Variants of a minibinder against a glutaredoxin domain-containing protein

Our target is a glutaredoxin domain-containing protein from Asteraceae.

Target sequence: MRFSTSVPNDPDTHDDFKPTNKLENSQLTLKDIVEQDVKDNHVMIYMKGDPEQPRCGFSSLAVRVLSEYRVPIHSRNILEDPELKNAVKSFSMWPTFPQIFINGEFIGGSDIILNMHQNGELKEKIKATPSE

Starting minibinder sequence: QNYITPRMRRIFARAYRMIQRYRAFMGPVSPEDYMTQLDDAYETIREGEPITKEQFLRLWERFVKEQQ

The predicted pose of the binder on its target:
Amino acid sequence: MRFSTSVPNDPDTHDDFKPTNKLENSQLTLKDIVEQDVKDNHVMIYMKGDPEQPRCGFSSLAVRVLSEYRVPIHSRNILEDPELKNAVKSFSMWPTFPQIFINGEFIGGSDIILNMHQNGELKEKIKATPSE
Amino acid sequence: QNYITPRMRRIFARAYRMIQRYRAFMGPVSPEDYMTQLDDAYETIREGEPITKEQFLRLWERFVKEQQ
């Protein structure tokens, strides 16, 4: 059992089930979750619905714009989690959804990224990965 | 609540710009999408200022008239 198998003895002896009190925090605050989301994911969107089933036209527009760039889009559906919704608003200081982050930077909502798409700035933001 | 505060104005402007940009690119905004966007703005405003939904909608309509 691999999941945190910290002992030499085994498992079907299930050392994966042993307490792991030496491990770091396994739970993050909502702020920490948002920070990790935007740090770990090059294109991150907080939206109504998900990219396959947007639940609002504004979220749908944001996904359509981002999809032009053929990069992975990571998302969270804020309709499922009101506490996350509030945490994201506090994190970005932005009043509405969707909210888009690229390369750890808050970019804006669908109107902002649409404008940046039309003037070529969004392409440059997406290209400016650390590995570029 | 009888007037648009500076904070409300910034939030209204954000919502308004998103709606207008959508209209220019996508066409008409459905009534459901329009109200859902306004609900986001309302929730944000009432976190900092006591306001009912009715007062919010009245001030929003005033803001929209000012943009025309």

Everything we say here about structure and binding comes from computed predictions, with nothing measured.

We begin with T44E, in the binder's second helix. Thr44 rests against the target's Pro95 and hydrogen bonds to its backbone and to Lys89. Compared with the starting design, our parent sequence for now, T44E is predicted to reduce affinity sharply. The variant cannot be placed reliably on the target, so we have no new contacts to read. Perhaps glutamate is too long for a spot that threonine fits closely, even with a lysine nearby. We keep Thr44.

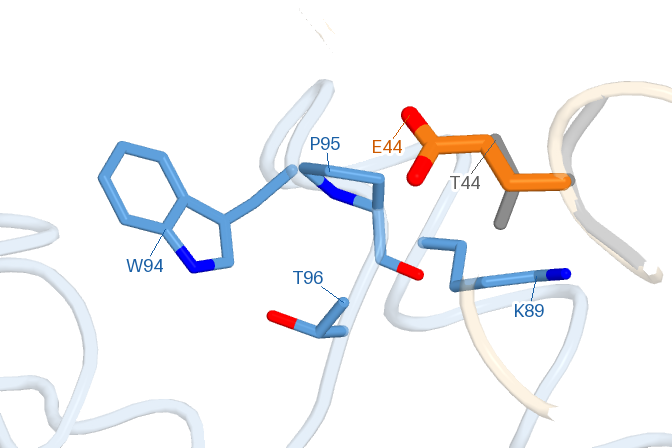
T44E, laid onto the parent's pose, with the old side chain in gray, the new one in orange, and target residues Lys89, Trp94, Pro95 and Thr96 in blue. Dashes in these pictures mark polar contacts in a single prediction; the text counts only contacts that most of the models share.

Next comes F25Y, in the first helix, where Phe25 lies against the target's Leu61 and Leu114. With this mutation, predicted binding weakens. Tyrosine keeps both leucines and reaches Arg64 and Val65. Elsewhere, binder Arg17 and Arg21 gain salt bridges to target Asp111, while binder Val29, Gln37 and Asp40 lose touch with target Phe58, Thr96 and Lys85, respectively. Those losses may outweigh the gains, and Phe25 stays.

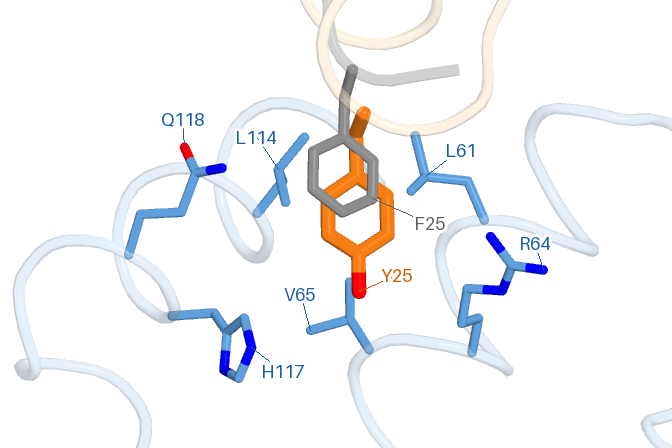
F25Y beside target residues Leu61, Arg64, Val65 and Leu114.

Now take R17H, also in the first helix. Arg17 only grazes the target's Asp111. Against the parent sequence, R17H produces much tighter modelled binding. Histidine settles against Asp111 and hydrogen bonds to it. A compact ring may present a donor to that carboxylate more readily than a long, flexible arginine does. This variant becomes the parent sequence.

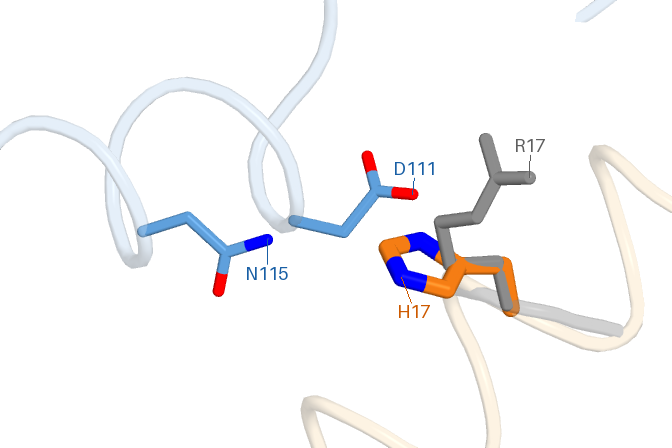
R17H with target residues Asp111 and Asn115.

In the second helix we try T36S. Thr36 touches the target's Lys48 and hydrogen bonds to it through the binder's backbone. Per the model, T36S probably boosts affinity. Serine keeps the backbone bond and adds a side-chain hydrogen bond to Lys48, so dropping the methyl group may free the hydroxyl to face the lysine. We carry Ser36 forward along with His17.

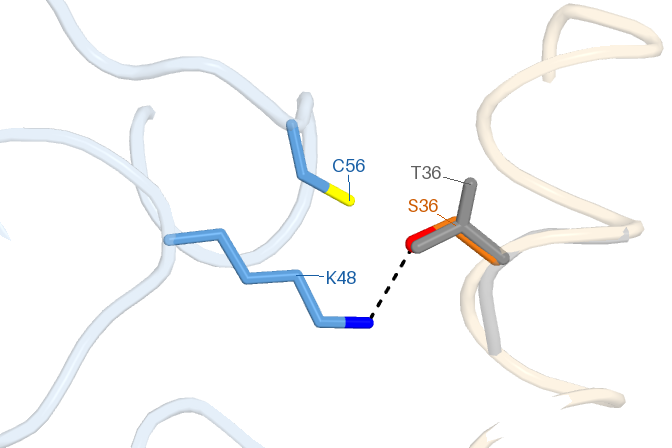
T36S near target residues Lys48 and Cys56, with the old binder laid onto the new pose.

We return to F25Y on this updated parent sequence, where Phe25 still meets the target's Leu61 and Leu114. Here the mutation is predicted to preserve affinity. Tyrosine holds both leucines and also touches Gln118, without the earlier losses elsewhere. The effect of its hydroxyl seems to depend on the rest of the binder. The parent sequence stands.

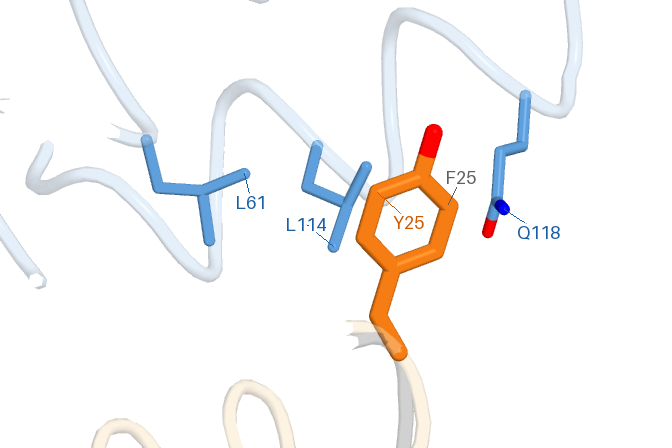
F25Y with target residues Leu61, Leu114 and Gln118.

M18E puts a charge into the first helix. Met18 sits against the target's Phe58, Pro98, Gly109 and Asp111, and its backbone hydrogen bonds to Asp111. With M18E, computed binding improves. Glutamate stays against Phe58 and Asp111 and hydrogen bonds to target Thr96. Around it, binder Arg14 gains a salt bridge to Asp111, and binder Gln37 trades its contact with Thr96 for hydrogen bonds to target Lys48 and the Phe97 backbone. This polar network plausibly repays the cost of placing a negative charge near Asp111. Glu18 joins the parent sequence.

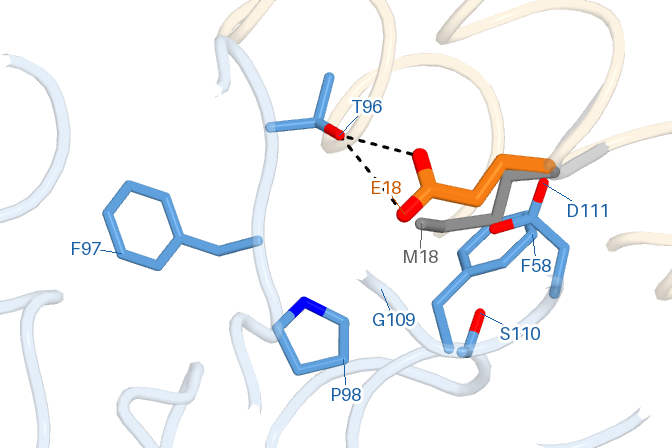
M18E among target residues Phe58, Thr96, Pro98, Gly109 and Asp111.

E18R reverses that charge, replacing the glutamate that bonds to the target's Thr96 and touches Phe58 and Asp111. Relative to the parent sequence, it produces far looser predicted binding. Arginine touches Thr96 and Asp111 but makes no hydrogen bond or salt bridge. The binder shifts, its Ile11 and Arg14 leave target Pro95, and Arg14 loses its bridge to Asp111. A positive charge looks attractive beside an aspartate, but this side chain probably does not fit. We keep Glu18.

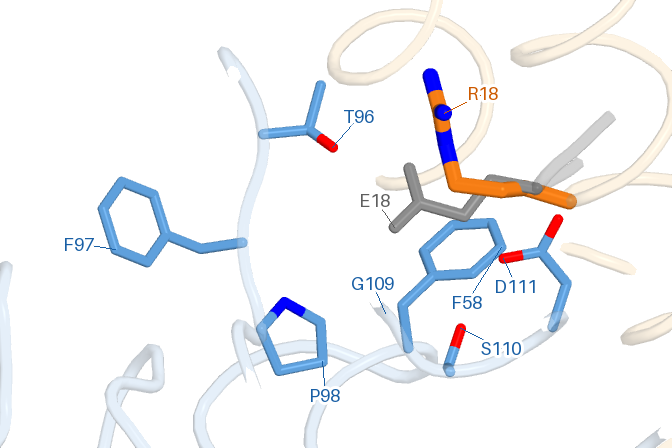
E18R among target residues Phe58, Thr96, Ser110 and Asp111.

Back in the second helix, consider D40M. Asp40 forms salt bridges with the target's Lys48 and Lys85, touches Thr96 and hydrogen bonds to the Phe97 backbone. Per the model, D40M probably lowers affinity. Methionine still lies against Lys48, Thr96 and Phe97, but the salt bridges and hydrogen bond are gone, and nonpolar contact apparently cannot replace them. Asp40 remains.

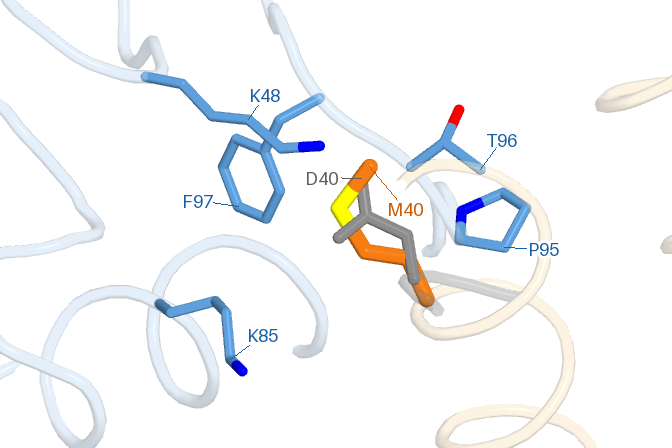
D40M with target residues Lys48, Lys85, Thr96 and Phe97.

R21E reverses a charge in the first helix. Arg21 runs along the target's Asp111, Leu114 and Asn115, hydrogen bonding to Asn115 and Gln118. Compared with the parent sequence, R21E is predicted to leave affinity about the same. Glutamate touches only Asp111, which suggests that the arginine's bonds add little net stability, perhaps because water serves those partners as well. We do not carry it forward.

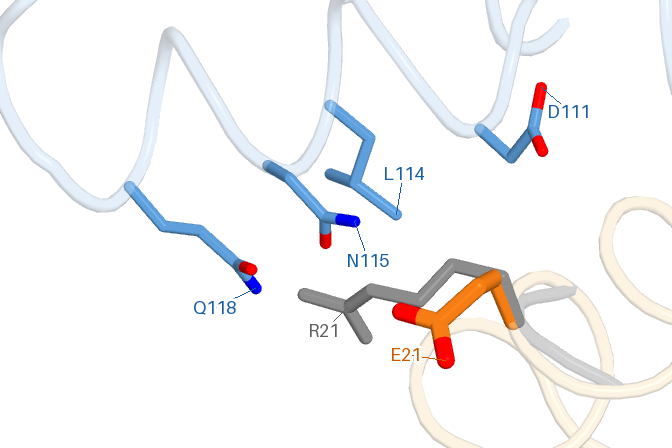
R21E beside target residues Asp111, Leu114, Asn115 and Gln118.

Q37T shortens a side chain in the second helix. Gln37 leans on the target's Phe58 and hydrogen bonds to Lys48 and the Phe97 backbone. With Q37T, modelled binding holds steady. Threonine keeps only the Phe58 contact, and binder Ile19 leaves that ring. Meanwhile, binder Glu18 exchanges its bond to target Thr96 for bonds to Ser110 and, through its own backbone, Asp111, which may compensate. The parent sequence keeps Gln37.

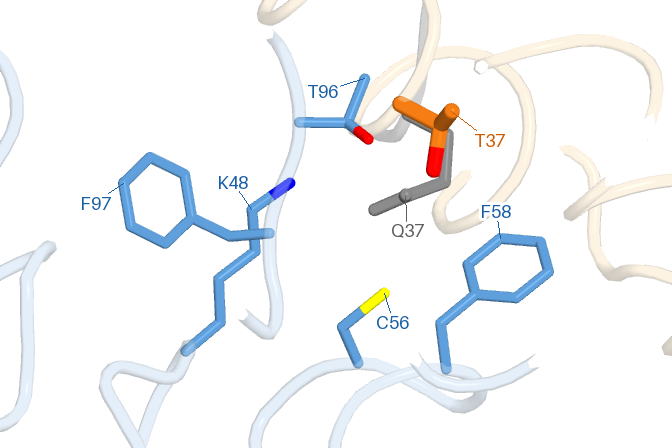
Q37T with target residues Lys48, Phe58, Thr96 and Phe97.

Now R14P, in the first helix. Arg14 lies over the target's Trp94 and Pro95 and forms a salt bridge with Asp111. Set against the parent sequence, R14P produces roughly equivalent predicted binding. Proline gives up the bridge but still covers Trp94 and Pro95, while binder Glu18 again switches from target Thr96 to Ser110. Covering those rings may matter more than charge, and proline's usual cost in a helix does not show in this outcome. We stay with Arg14.

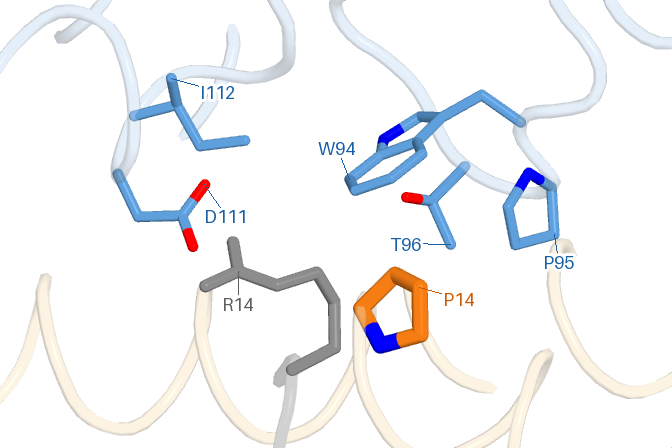
R14P near target residues Trp94, Pro95 and Asp111.

R21T puts a small, branched residue in place of the arginine that reaches the target's Asp111, Leu114, Asn115 and Gln118. Per the model, it probably does not alter affinity. Threonine, like glutamate before it, touches only Asp111, again suggesting that the longer reach is dispensable. The parent sequence is unchanged.

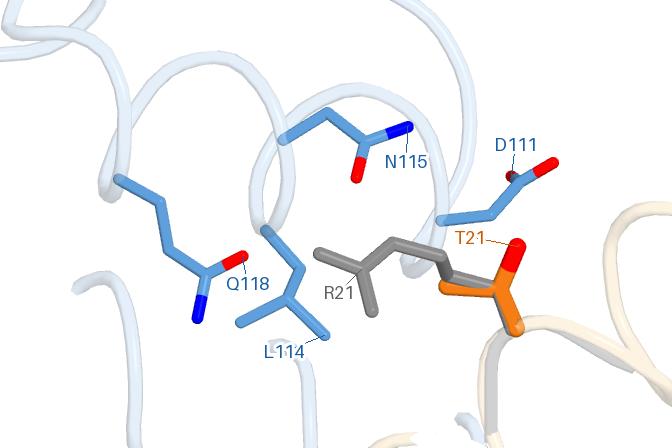
R21T beside target residues Asp111, Leu114, Asn115 and Gln118.

We move to D33F, in the second helix. Asp33 nestles against the target's Cys56 and Phe58 and hydrogen bonds to the backbone of Gly57. Compared with the parent sequence, D33F is predicted to reduce affinity greatly. No dependable bound arrangement emerges, so any explanation is tentative. Phenylalanine's side chain cannot make that hydrogen bond, and its ring may be too bulky so close to the target's main chain. We keep Asp33.

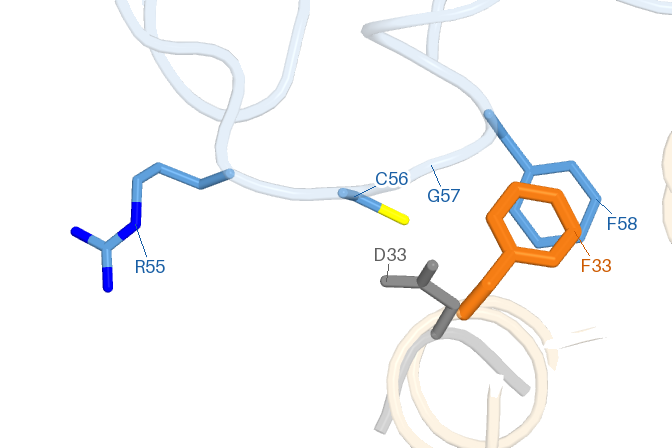
D33F, laid onto the parent's pose, with target residues Arg55, Cys56, Gly57 and Phe58.

F25Y comes up again, now with Glu18 in the binder and Phe25 still on the target's Leu61 and Leu114. With the mutation, computed binding is essentially unchanged. Tyrosine once more keeps the leucines and adds Gln118, so the ring probably does the useful work. Phe25 stays.

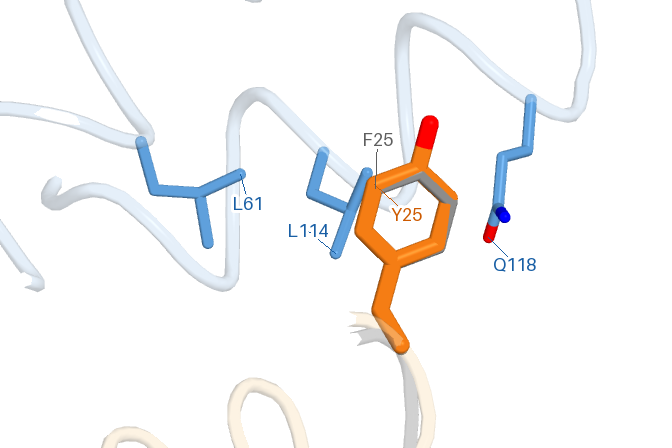
F25Y against target residues Leu61, Leu114 and Gln118.

E18L places a nonpolar side chain where Glu18 bonds to the target's Thr96 and sits against Phe58 and the like-charged Asp111. Compared with the parent sequence, it produces looser modelled binding. Leucine touches Phe58, Ser110 and Asp111, with a backbone hydrogen bond to Asp111, but the Thr96 bond disappears and binder Gln37 loses its bond to target Lys48. Together with methionine, this suggests that the site prefers a side chain that readily accepts hydrogen bonds. Glu18 remains.

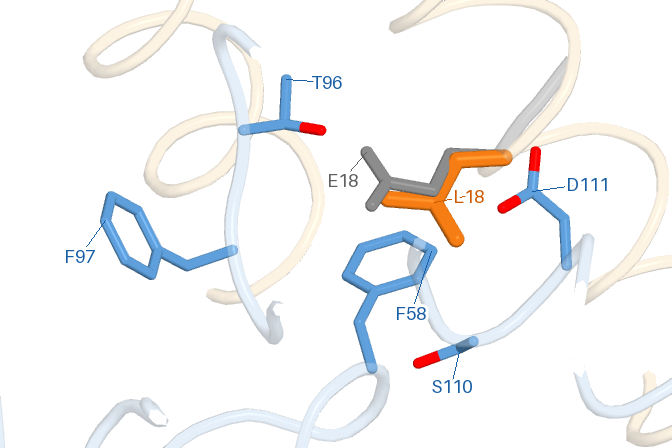
E18L among target residues Phe58, Thr96, Ser110 and Asp111, with the old binder laid onto the new pose.

Q37I replaces the glutamine that touches the target's Phe58 and bonds to Lys48 and the Phe97 backbone. Per the model, affinity probably stays about where it is. Isoleucine rests on Phe58 and Thr96, binder Glu18 turns from Thr96 to target Ser110, and binder Arg21 leaves target Leu114. As with threonine, retained packing and an adaptable Glu18 may offset the missing bonds. We keep Gln37.

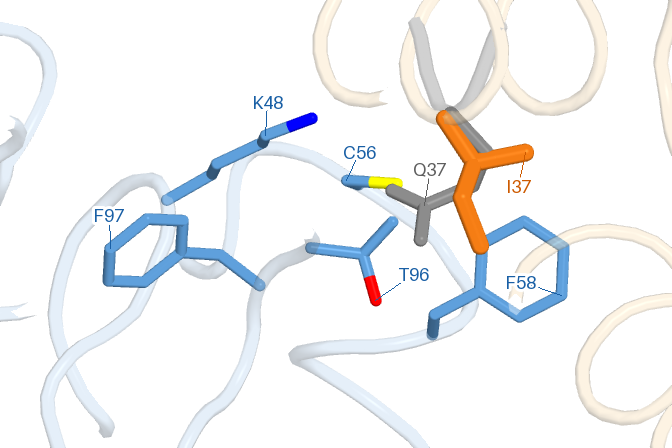
Q37I with target residues Lys48, Phe58, Thr96 and Phe97.

R14N puts a short amide where Arg14 covers the target's Trp94 and Pro95 and pairs with Asp111. Compared with the parent sequence, it is predicted to preserve affinity. Asparagine loses the salt bridge, stays on both rings and hydrogen bonds to target Thr96. As with proline, the bridge appears optional. The mutation is not carried forward.

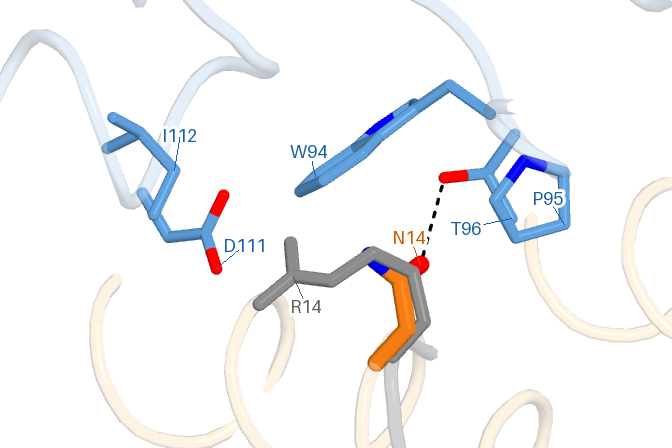
R14N near target residues Trp94, Pro95, Thr96 and Asp111.

The best design overall is therefore R17H+M18E+T36S. It is predicted to bind far better than the starting design, and its interface is modelled with confidence.

Final sequence: QNYITPRMRRIFARAYHEIQRYRAFMGPVSPEDYMSQLDDAYETIREGEPITKEQFLRLWERFVKEQQ

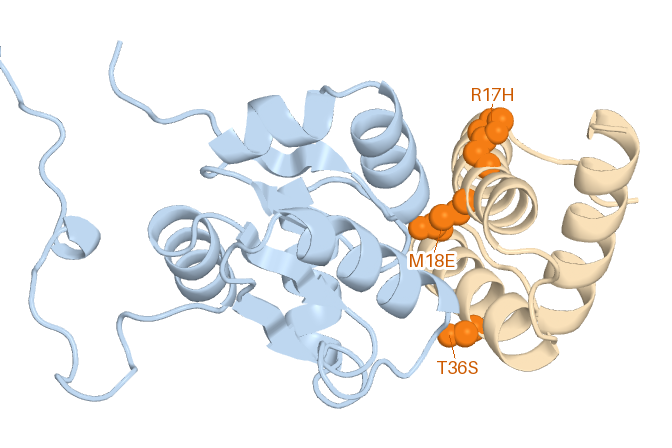
The whole final complex, with the target in pale blue, the binder in pale orange and the side chains of R17H+M18E+T36S as orange spheres.

So what does this target want from a binder? Along the binder's second helix, the predictions favor short polar side chains matched to the target's lysines and exposed backbone. That means Asp33 at the backbone of target Gly57, Ser36 at target Lys48, Asp40 between target Lys48 and Lys85, and Thr44 at target Lys89 and Pro95. The binder's Glu43 and Glu47 also pair with target lysines, though no variant tests them.

Along the first helix, the predictions favor glutamate at position 18, within reach of target Thr96 or Ser110, and histidine at 17. That histidine bonds to target Asp111 when introduced, but is not among the final design's main contacts, so its lasting role is uncertain. The binder's Ile19, Tyr22, Phe25 and Met26 cover the nonpolar surface formed by target Phe58, Leu61 and Leu114. Of these, only Phe25 is varied, and tyrosine offers no advantage there. Binder positions 14, 21 and 37 tolerate quite different side chains, all of which keep some contact with the target.

The predictions argue against a bulky ring at binder position 33, glutamate at 44 and arginine at 18 most strongly, and also against nonpolar replacements for the acids at 18 and 40. Opposite charges nearby are not enough: the favored side chains appear to be those with the size and shape to make the local hydrogen bonds.